# Changing a minibinder for a PqqD family protein

The target is a PqqD family protein from Micromonosporaceae.

Target sequence: MTGAAEPVYRVAPAGTAWRRAGDEIVVLDTTSSVYFGLDRSGALLWTRLVDGATSTELVAALTADTPVPAERAVADVRRFLDALLHHGLIQST

Starting binder sequence: SINFYRIIYDPKENKVKIKNITKDKYSEAEDVEVKGDYLYFKFKGKKYVLDKDGKEALYFSIQ

A model of the two together, with the target as the first chain:
Amino acid sequence: MTGAAEPVYRVAPAGTAWRRAGDEIVVLDTTSSVYFGLDRSGALLWTRLVDGATSTELVAALTADTPVPAERAVADVRRFLDALLHHGLIQST
Amino acid sequence: SINFYRIIYDPKENKVKIKNITKDKYSEAEDVEVKGDYLYFKFKGKKYVLDKDGKEALYFSIQ
């Protein structure tokens, strides 16, 4: 029995500002004044992260938008989430 | 794939370096110019404008 719920990831509520530019998003870490950019796929996932999302939900959103093999989508989402966590732009619960 | 960039302005050399974090690759933006409080540059054929000092998220993209 696994029993464990998947972590829910969410945009960090303090210190993170963002604006959409077409199909992309520019993110500002207001505490460090560092800018980040998200391409169309990253922006798609970011909008889910604003409301909170599990890795499974993000993989589903990505594959619905871009038909890629499931294992590639899982790897891409994992790498993206790890990078966002490393830079303090999202948190998990 | 997903492209997640860090955008780094070097005021001493007037260059914008763009690190693709998810692919661990570096590029330089083109047409870097500072006008007043704003930083302009072109990257992958799109124009961007940011607040030079990072005071607010400000941007646009044109074709």

All structures and outcomes here are computed rather than measured, with the effect of each change inferred from the predicted interface.

## The binder's N-terminus and sixth strand

Round 1 changes the binder's Y to H at position 48 and G to V at position 54. The pair is predicted to be strongly deleterious. On the binder's sixth strand, Y48 hydrogen bonds to target E24, whereas the shorter histidine only grazes it. In the nearby loop, V54 rests against target L28 and S33, but the glycine's backbone hydrogen bond to S33 is gone. Either lost bond could matter, and the starting design remains the current lead.

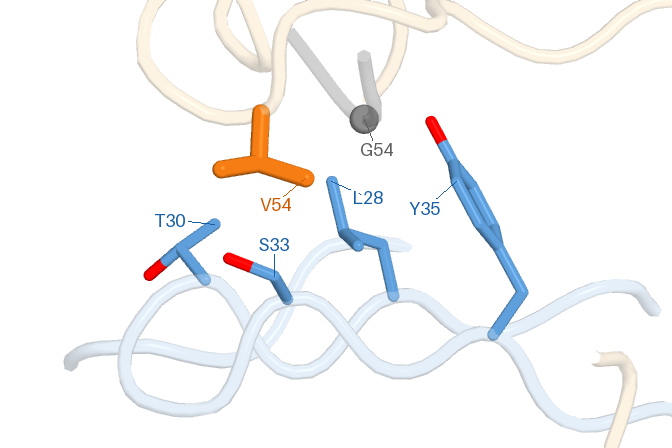
G to V at position 54 near target L28, T30, S33 and Y35, with the old side chain in gray, the new one in orange and target residues in blue. In every panel, a dashed line is a polar contact in that particular model; only those that persist from model to model count as bonds in the text.

Round 2 changes I to R at position 2 and L to I at position 50, and ranks far worse. In the current lead, I2 in the N-terminal loop lies against target S41, D76 and F80, while L50 on the sixth strand meets target Y35. The variant cannot be placed reliably on the target, so its contacts offer no explanation.

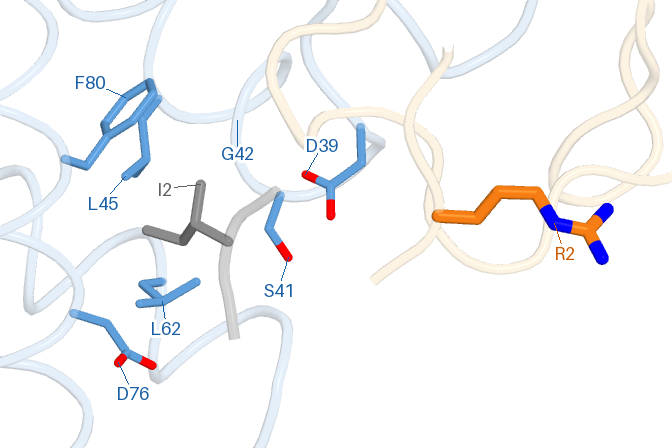
I to R at position 2, laid onto the earlier pose, with target S41, D76 and F80.

Round 3 combines F to Q at position 4, T to D at position 22 and L to S at position 50. Binding is predicted to weaken sharply. F4, on the binder's first strand, normally fills a hydrophobic patch of target F36, L38, F80, A83, L84 and L89, and loop residue T22 skims its edge. The new pose is uncertain, but these more polar side chains plausibly suit neither that patch nor the ring of target Y35.

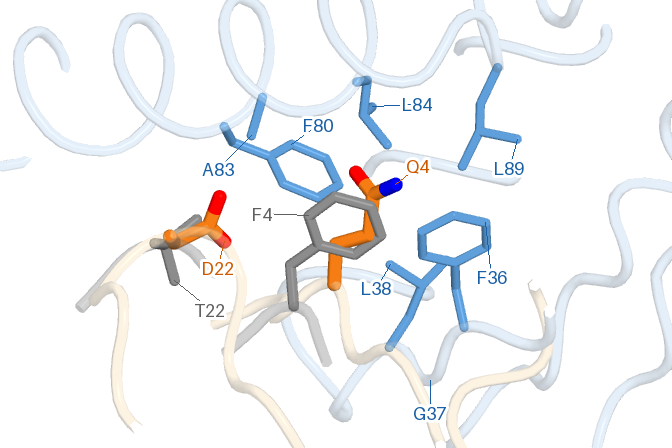
F to Q at position 4 and T to D at position 22, laid onto the earlier pose, with target F36, L38, F80 and L84.

Round 4 tries I to R at position 2, D to G at position 51 and K to R at position 55. It ranks far worse. R2 forms a salt bridge with target D76 but gives up the isoleucine's contacts with target S41 and F80. G51 keeps the backbone hydrogen bond to target Y35, and position 55 stays clear of the interface. Binder F4 also loses target F80, and binder G54 its bond to target S33. The salt bridge apparently cannot offset these losses.

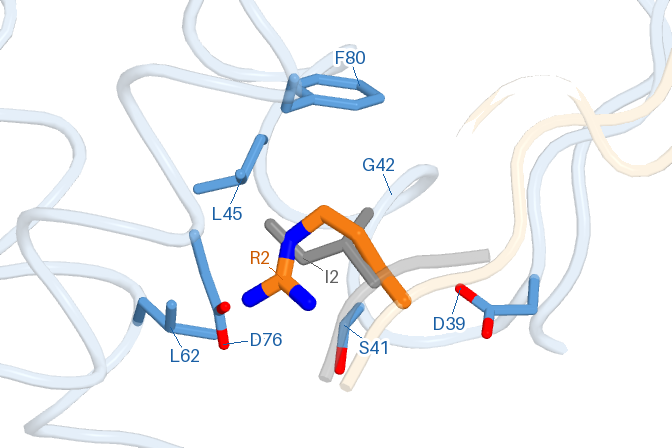
I to R at position 2, with target S41, D76 and F80.

## Around target Y35 and the neighboring strands

Round 5 changes D to N at position 51 and L to P at position 58, a pair predicted to be beneficial. N51 sheds a negative charge while preserving the backbone hydrogen bond to target Y35. P58 lies against target R19, where the leucine had no lasting contact, and proline may also stiffen this loop. Either change could be responsible, and both enter the current lead.

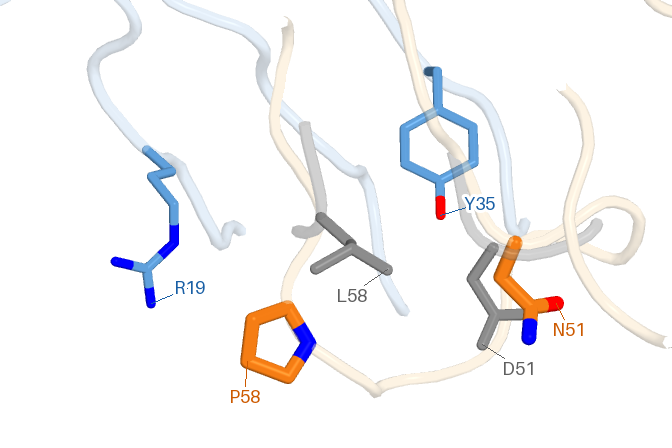
L to P at position 58 and D to N at position 51, with target R19 and Y35.

In round 6, Y to L at position 48, L to E at position 50 and Y to N at position 59 rank far worse. L48 loses the tyrosine's hydrogen bond to target E24 and its contact with target V26. E50 still meets target Y35, but puts a charge against the ring, and position 59 only brushes target R19 before and after. Binder F60 gains contacts with target V26 and Y35, while binder K46 loses its salt bridge to target D23. Weaker polar anchoring may contribute to the drop.

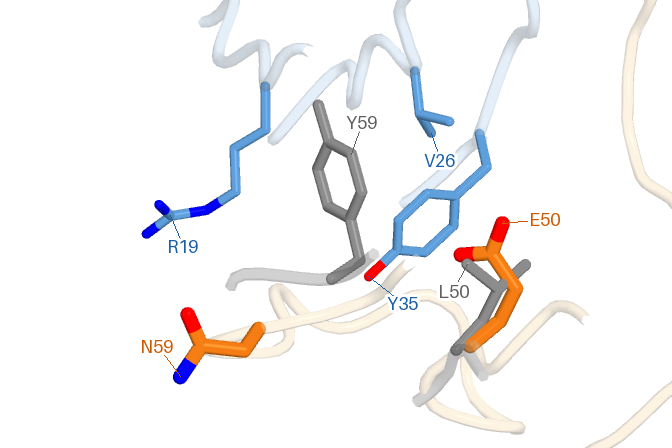
Y to N at position 59 and L to E at position 50, with the old binder laid onto the new pose beside target R19, V26 and Y35.

Round 7 changes R to K at position 6 and E to Q at position 56, and is predicted to be neutral. On the first strand, lysine lies across target V34 and F36 as arginine does, probably using its hydrocarbon stem. Loop position 56 loses only a faint contact with target L28. Neither change is kept.

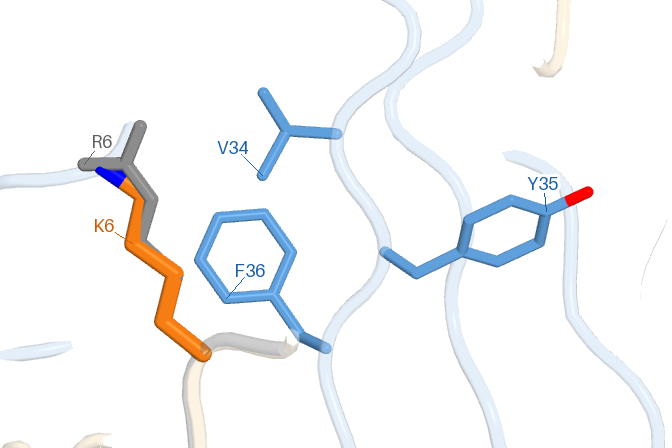
R to K at position 6, with target V34, Y35 and F36.

## The target's hydrophobic patch and its rim

Round 8 brings F to I at position 4, G to K at position 54 and Y to F at position 59. Together they are predicted to weaken binding. I4 retains target F36, L38, F80 and L84 but no longer reaches A83, H87 or L89. K54 lies against target S33 and Y35, and a bond to the S33 backbone replaces the one made by the glycine's backbone. Position 59 still skims target R19, while binder Y48 loses target V26. The cost cannot be assigned to one change.

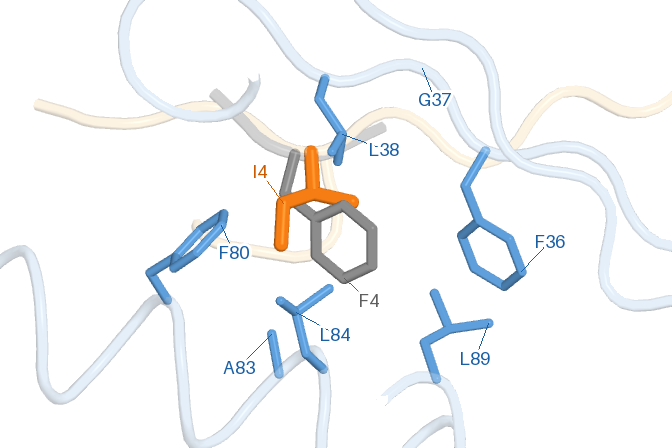
F to I at position 4, with target F36, L38, F80, A83, L84 and L89.

Round 9 changes F to A at position 4, K to Y at position 19 and K to E at position 25. The variant ranks better. A4 gives up the ring's extensive contacts and only grazes target G37, L38 and F80. Y19, on the second strand, gains a light touch on target H87, and position 25, on the third, remains away from the target. Meanwhile binder I21 settles against target A83, and binder T22 against target F80. Removing the ring may let this loop approach the target helix, though no change is tested alone. All three join the current lead.

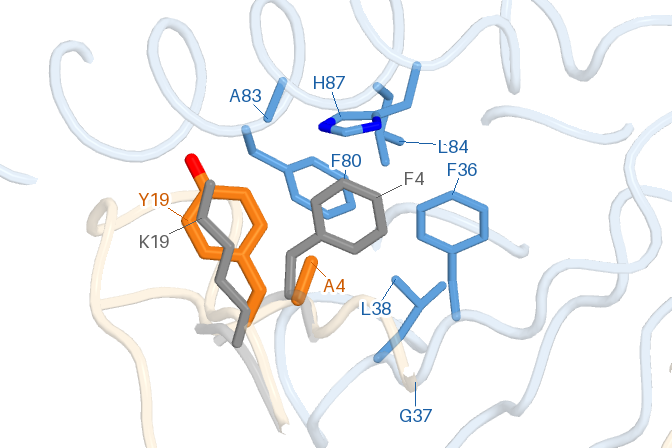
F to A at position 4 and K to Y at position 19, with target F36, L38, F80 and H87.

Round 10 tests I to F at position 2, Y to L at position 5 and L to W at position 50. The predicted effect is strongly deleterious, and no dependable pose emerges. In the current lead, Y5 pairs its backbone with target G37, I2 fits against target S41, D76 and F80, and L50 meets target Y35. Larger rings may crowd the latter two sites, but that is conjecture.

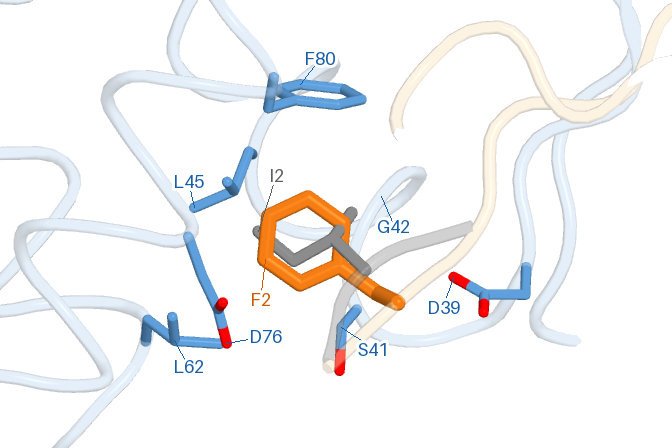
I to F at position 2, with target S41, D76 and F80.

Round 11 changes A to N at position 4, N to Q at position 51 and P to R at position 58, and ranks far worse. N4 presses a polar amide against target L38 and F80, and binder I21 and T22 lose their contacts with target A83 and F80. Q51 keeps the backbone bond to target Y35. R58 abandons target V26 and Y35, which the proline touches in the current lead. Binder D53 gains a backbone bond to target S33, but the lost nonpolar contacts seem to count for more.

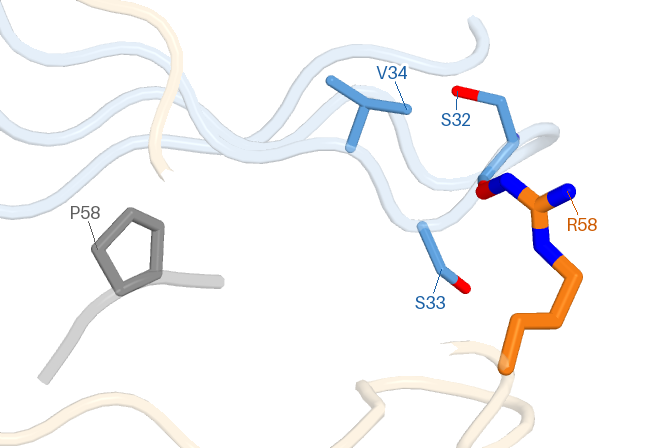
P to R at position 58, with the old binder laid onto the new pose near target S32, S33 and V34.

## The paired strands and flanking loops

Round 12 pairs R to K at position 6 with A to Y at position 57 and is predicted to strengthen binding. K6 preserves the contacts with target V34 and F36. Loop position 57 trades light contacts with target A17, R19 and L28 for one with target Y35. Lysine was part of a neutral pair in round 7, which hints at a role for Y57, but the background differs and the contacts do not explain the gain. Both changes pass into the current lead.

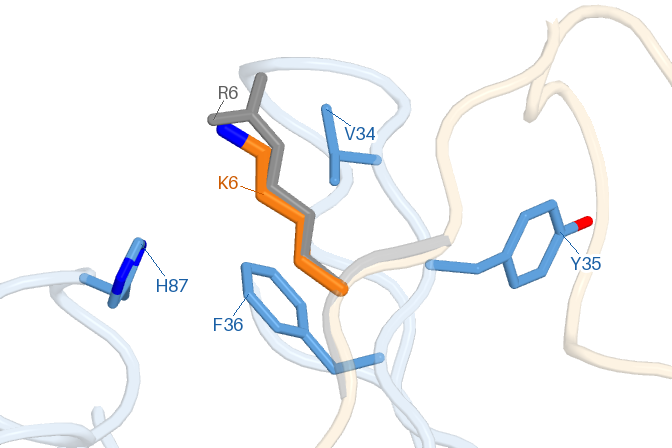
R to K at position 6, with target V34, Y35, F36 and H87.

Round 13 makes S to D at position 1, G to K at position 54 and E to Q at position 56. It ranks worse. Where serine skims target D39, S41 and D76, aspartate bonds to D76 through its backbone but brings two negative charges close together, a possible source of repulsion. K54 leans on target S33, which glycine here only brushes, and position 56 keeps its faint contact with target L28.

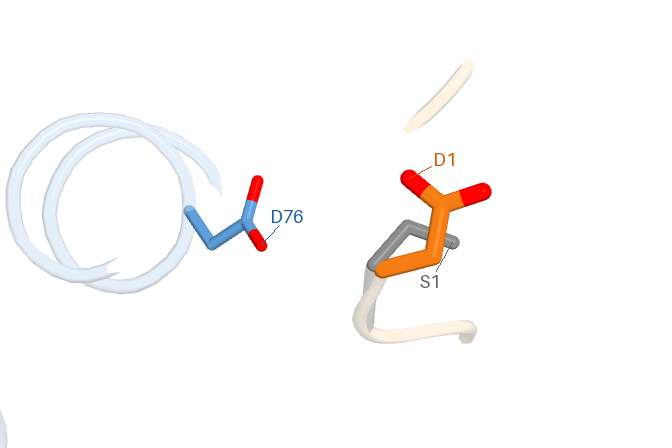
S to D at position 1, with target D76.

With K to P at position 6 and G to K at position 54, round 14 is predicted to weaken binding greatly. The variant has no trustworthy placement. K6 normally covers target V34 and F36, between binder residues that pair with the target's backbone. Proline lacks a backbone NH and fits poorly within strands, so it may disrupt this pairing, though K54 could contribute too.

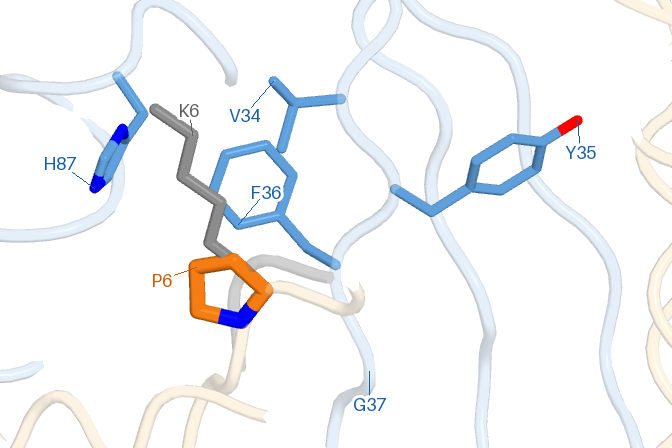
K to P at position 6, with target V34, Y35, F36, G37 and H87.

Round 15 changes A to L at position 4 and I to M at position 7, and ranks about the same. L4 refills the patch of target F36, L38, F80, A83 and L84, while binder I21 loses target A83. M7 keeps the backbone pairing with target Y35 but not the isoleucine's close fit against it. Binder E56 gains a salt bridge to target R19, and binder Y5 and I62 gain contacts with target G37 and E24, respectively. Gains and losses appear to cancel, and the current lead stands.

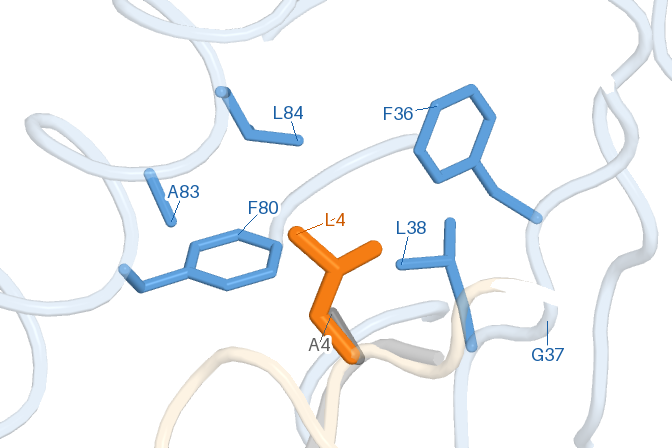
A to L at position 4, with target F36, L38, F80, A83 and L84.

Round 16 introduces K to L at position 6, Y to L at position 48 and Y to H at position 57. The set is predicted to be deleterious. L6 still covers target V34 and F36, H57 brushes target Y35 as tyrosine does, and binder Y5 gains contact with target G37. The clearest loss, and a plausible cause, is the hydrogen bond to target E24, which the side chain of L48 cannot make.

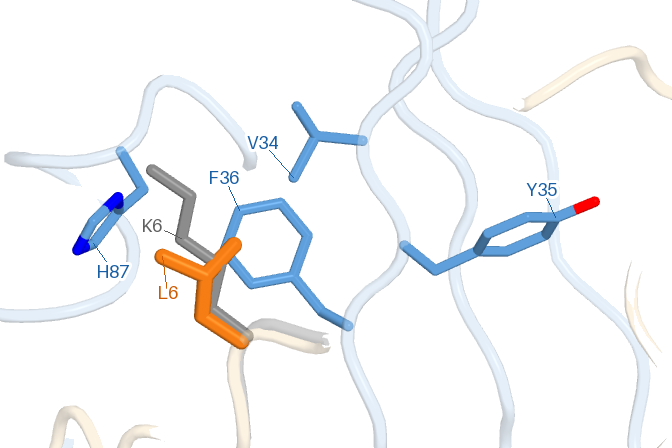
K to L at position 6, with target V34, Y35, F36 and H87.

Round 17 changes A to G at position 4 and N to F at position 51, and ranks worse. G4 loses the alanine's light contact with target F80, while F51 retains the backbone bond to target Y35. These small differences explain little, although glycine may loosen the first strand.

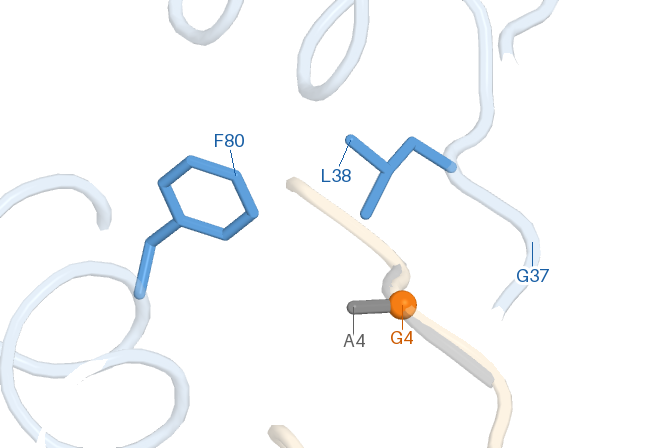
A to G at position 4, with target G37, L38 and F80.

## The whole interface

The best design comes from round 12. It carries A4, K6, Y19, E25, N51, Y57 and P58, ranks far better than the start and has a confidently predicted interface.

Final binder sequence: SINAYKIIYDPKENKVKIYNITKDEYSEAEDVEVKGDYLYFKFKGKKYVLNKDGKEYPYFSIQ

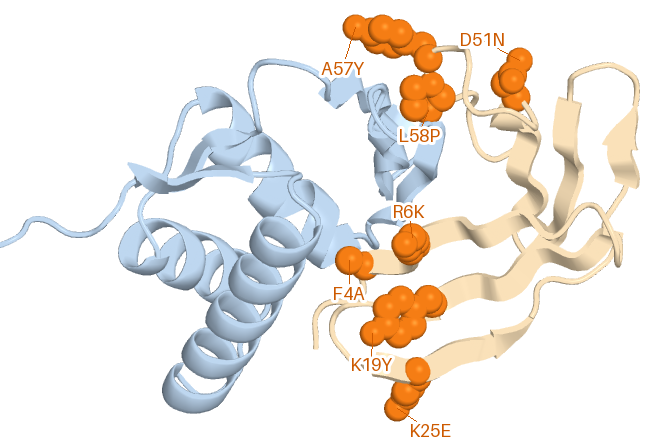
The final complex, with the target in pale blue, the binder in pale orange and side chains that differ from the start as orange spheres.

The predictions favor a binder that extends the target's sheet. Binder N3, Y5 and I7 pair their backbones with target D39, G37 and Y35, respectively, and proline within this stretch looks unsuitable. Position 6 appears to need a hydrocarbon stem over target V34 and F36, which lysine or arginine supplies.

Beside that strand, the predictions favor medium-sized aliphatic residues: I2 against target F80, I21 against target F36, A83 and H87, and L50 against target Y35. The hydrophobic patch need not be filled from position 4. Alanine, with binder I21 and T22 against the helix, ranks about as well as the leucine variant, whereas variants with polar amides or glycine there rank worse.

At the target's acidic D23 and E24, the favored design offers a positive charge from K46 and a hydrogen bond from Y48. Position 51 bonds to target Y35 through its backbone, with asparagine in the best design, followed by a loop holding G54 and P58. Every variant replacing I2, Y48, L50 or G54 ranks worse, and a negative charge beside target D76 also looks unfavorable. Because these changes always come with others, they are cautions drawn from predictions, and real binding remains untested.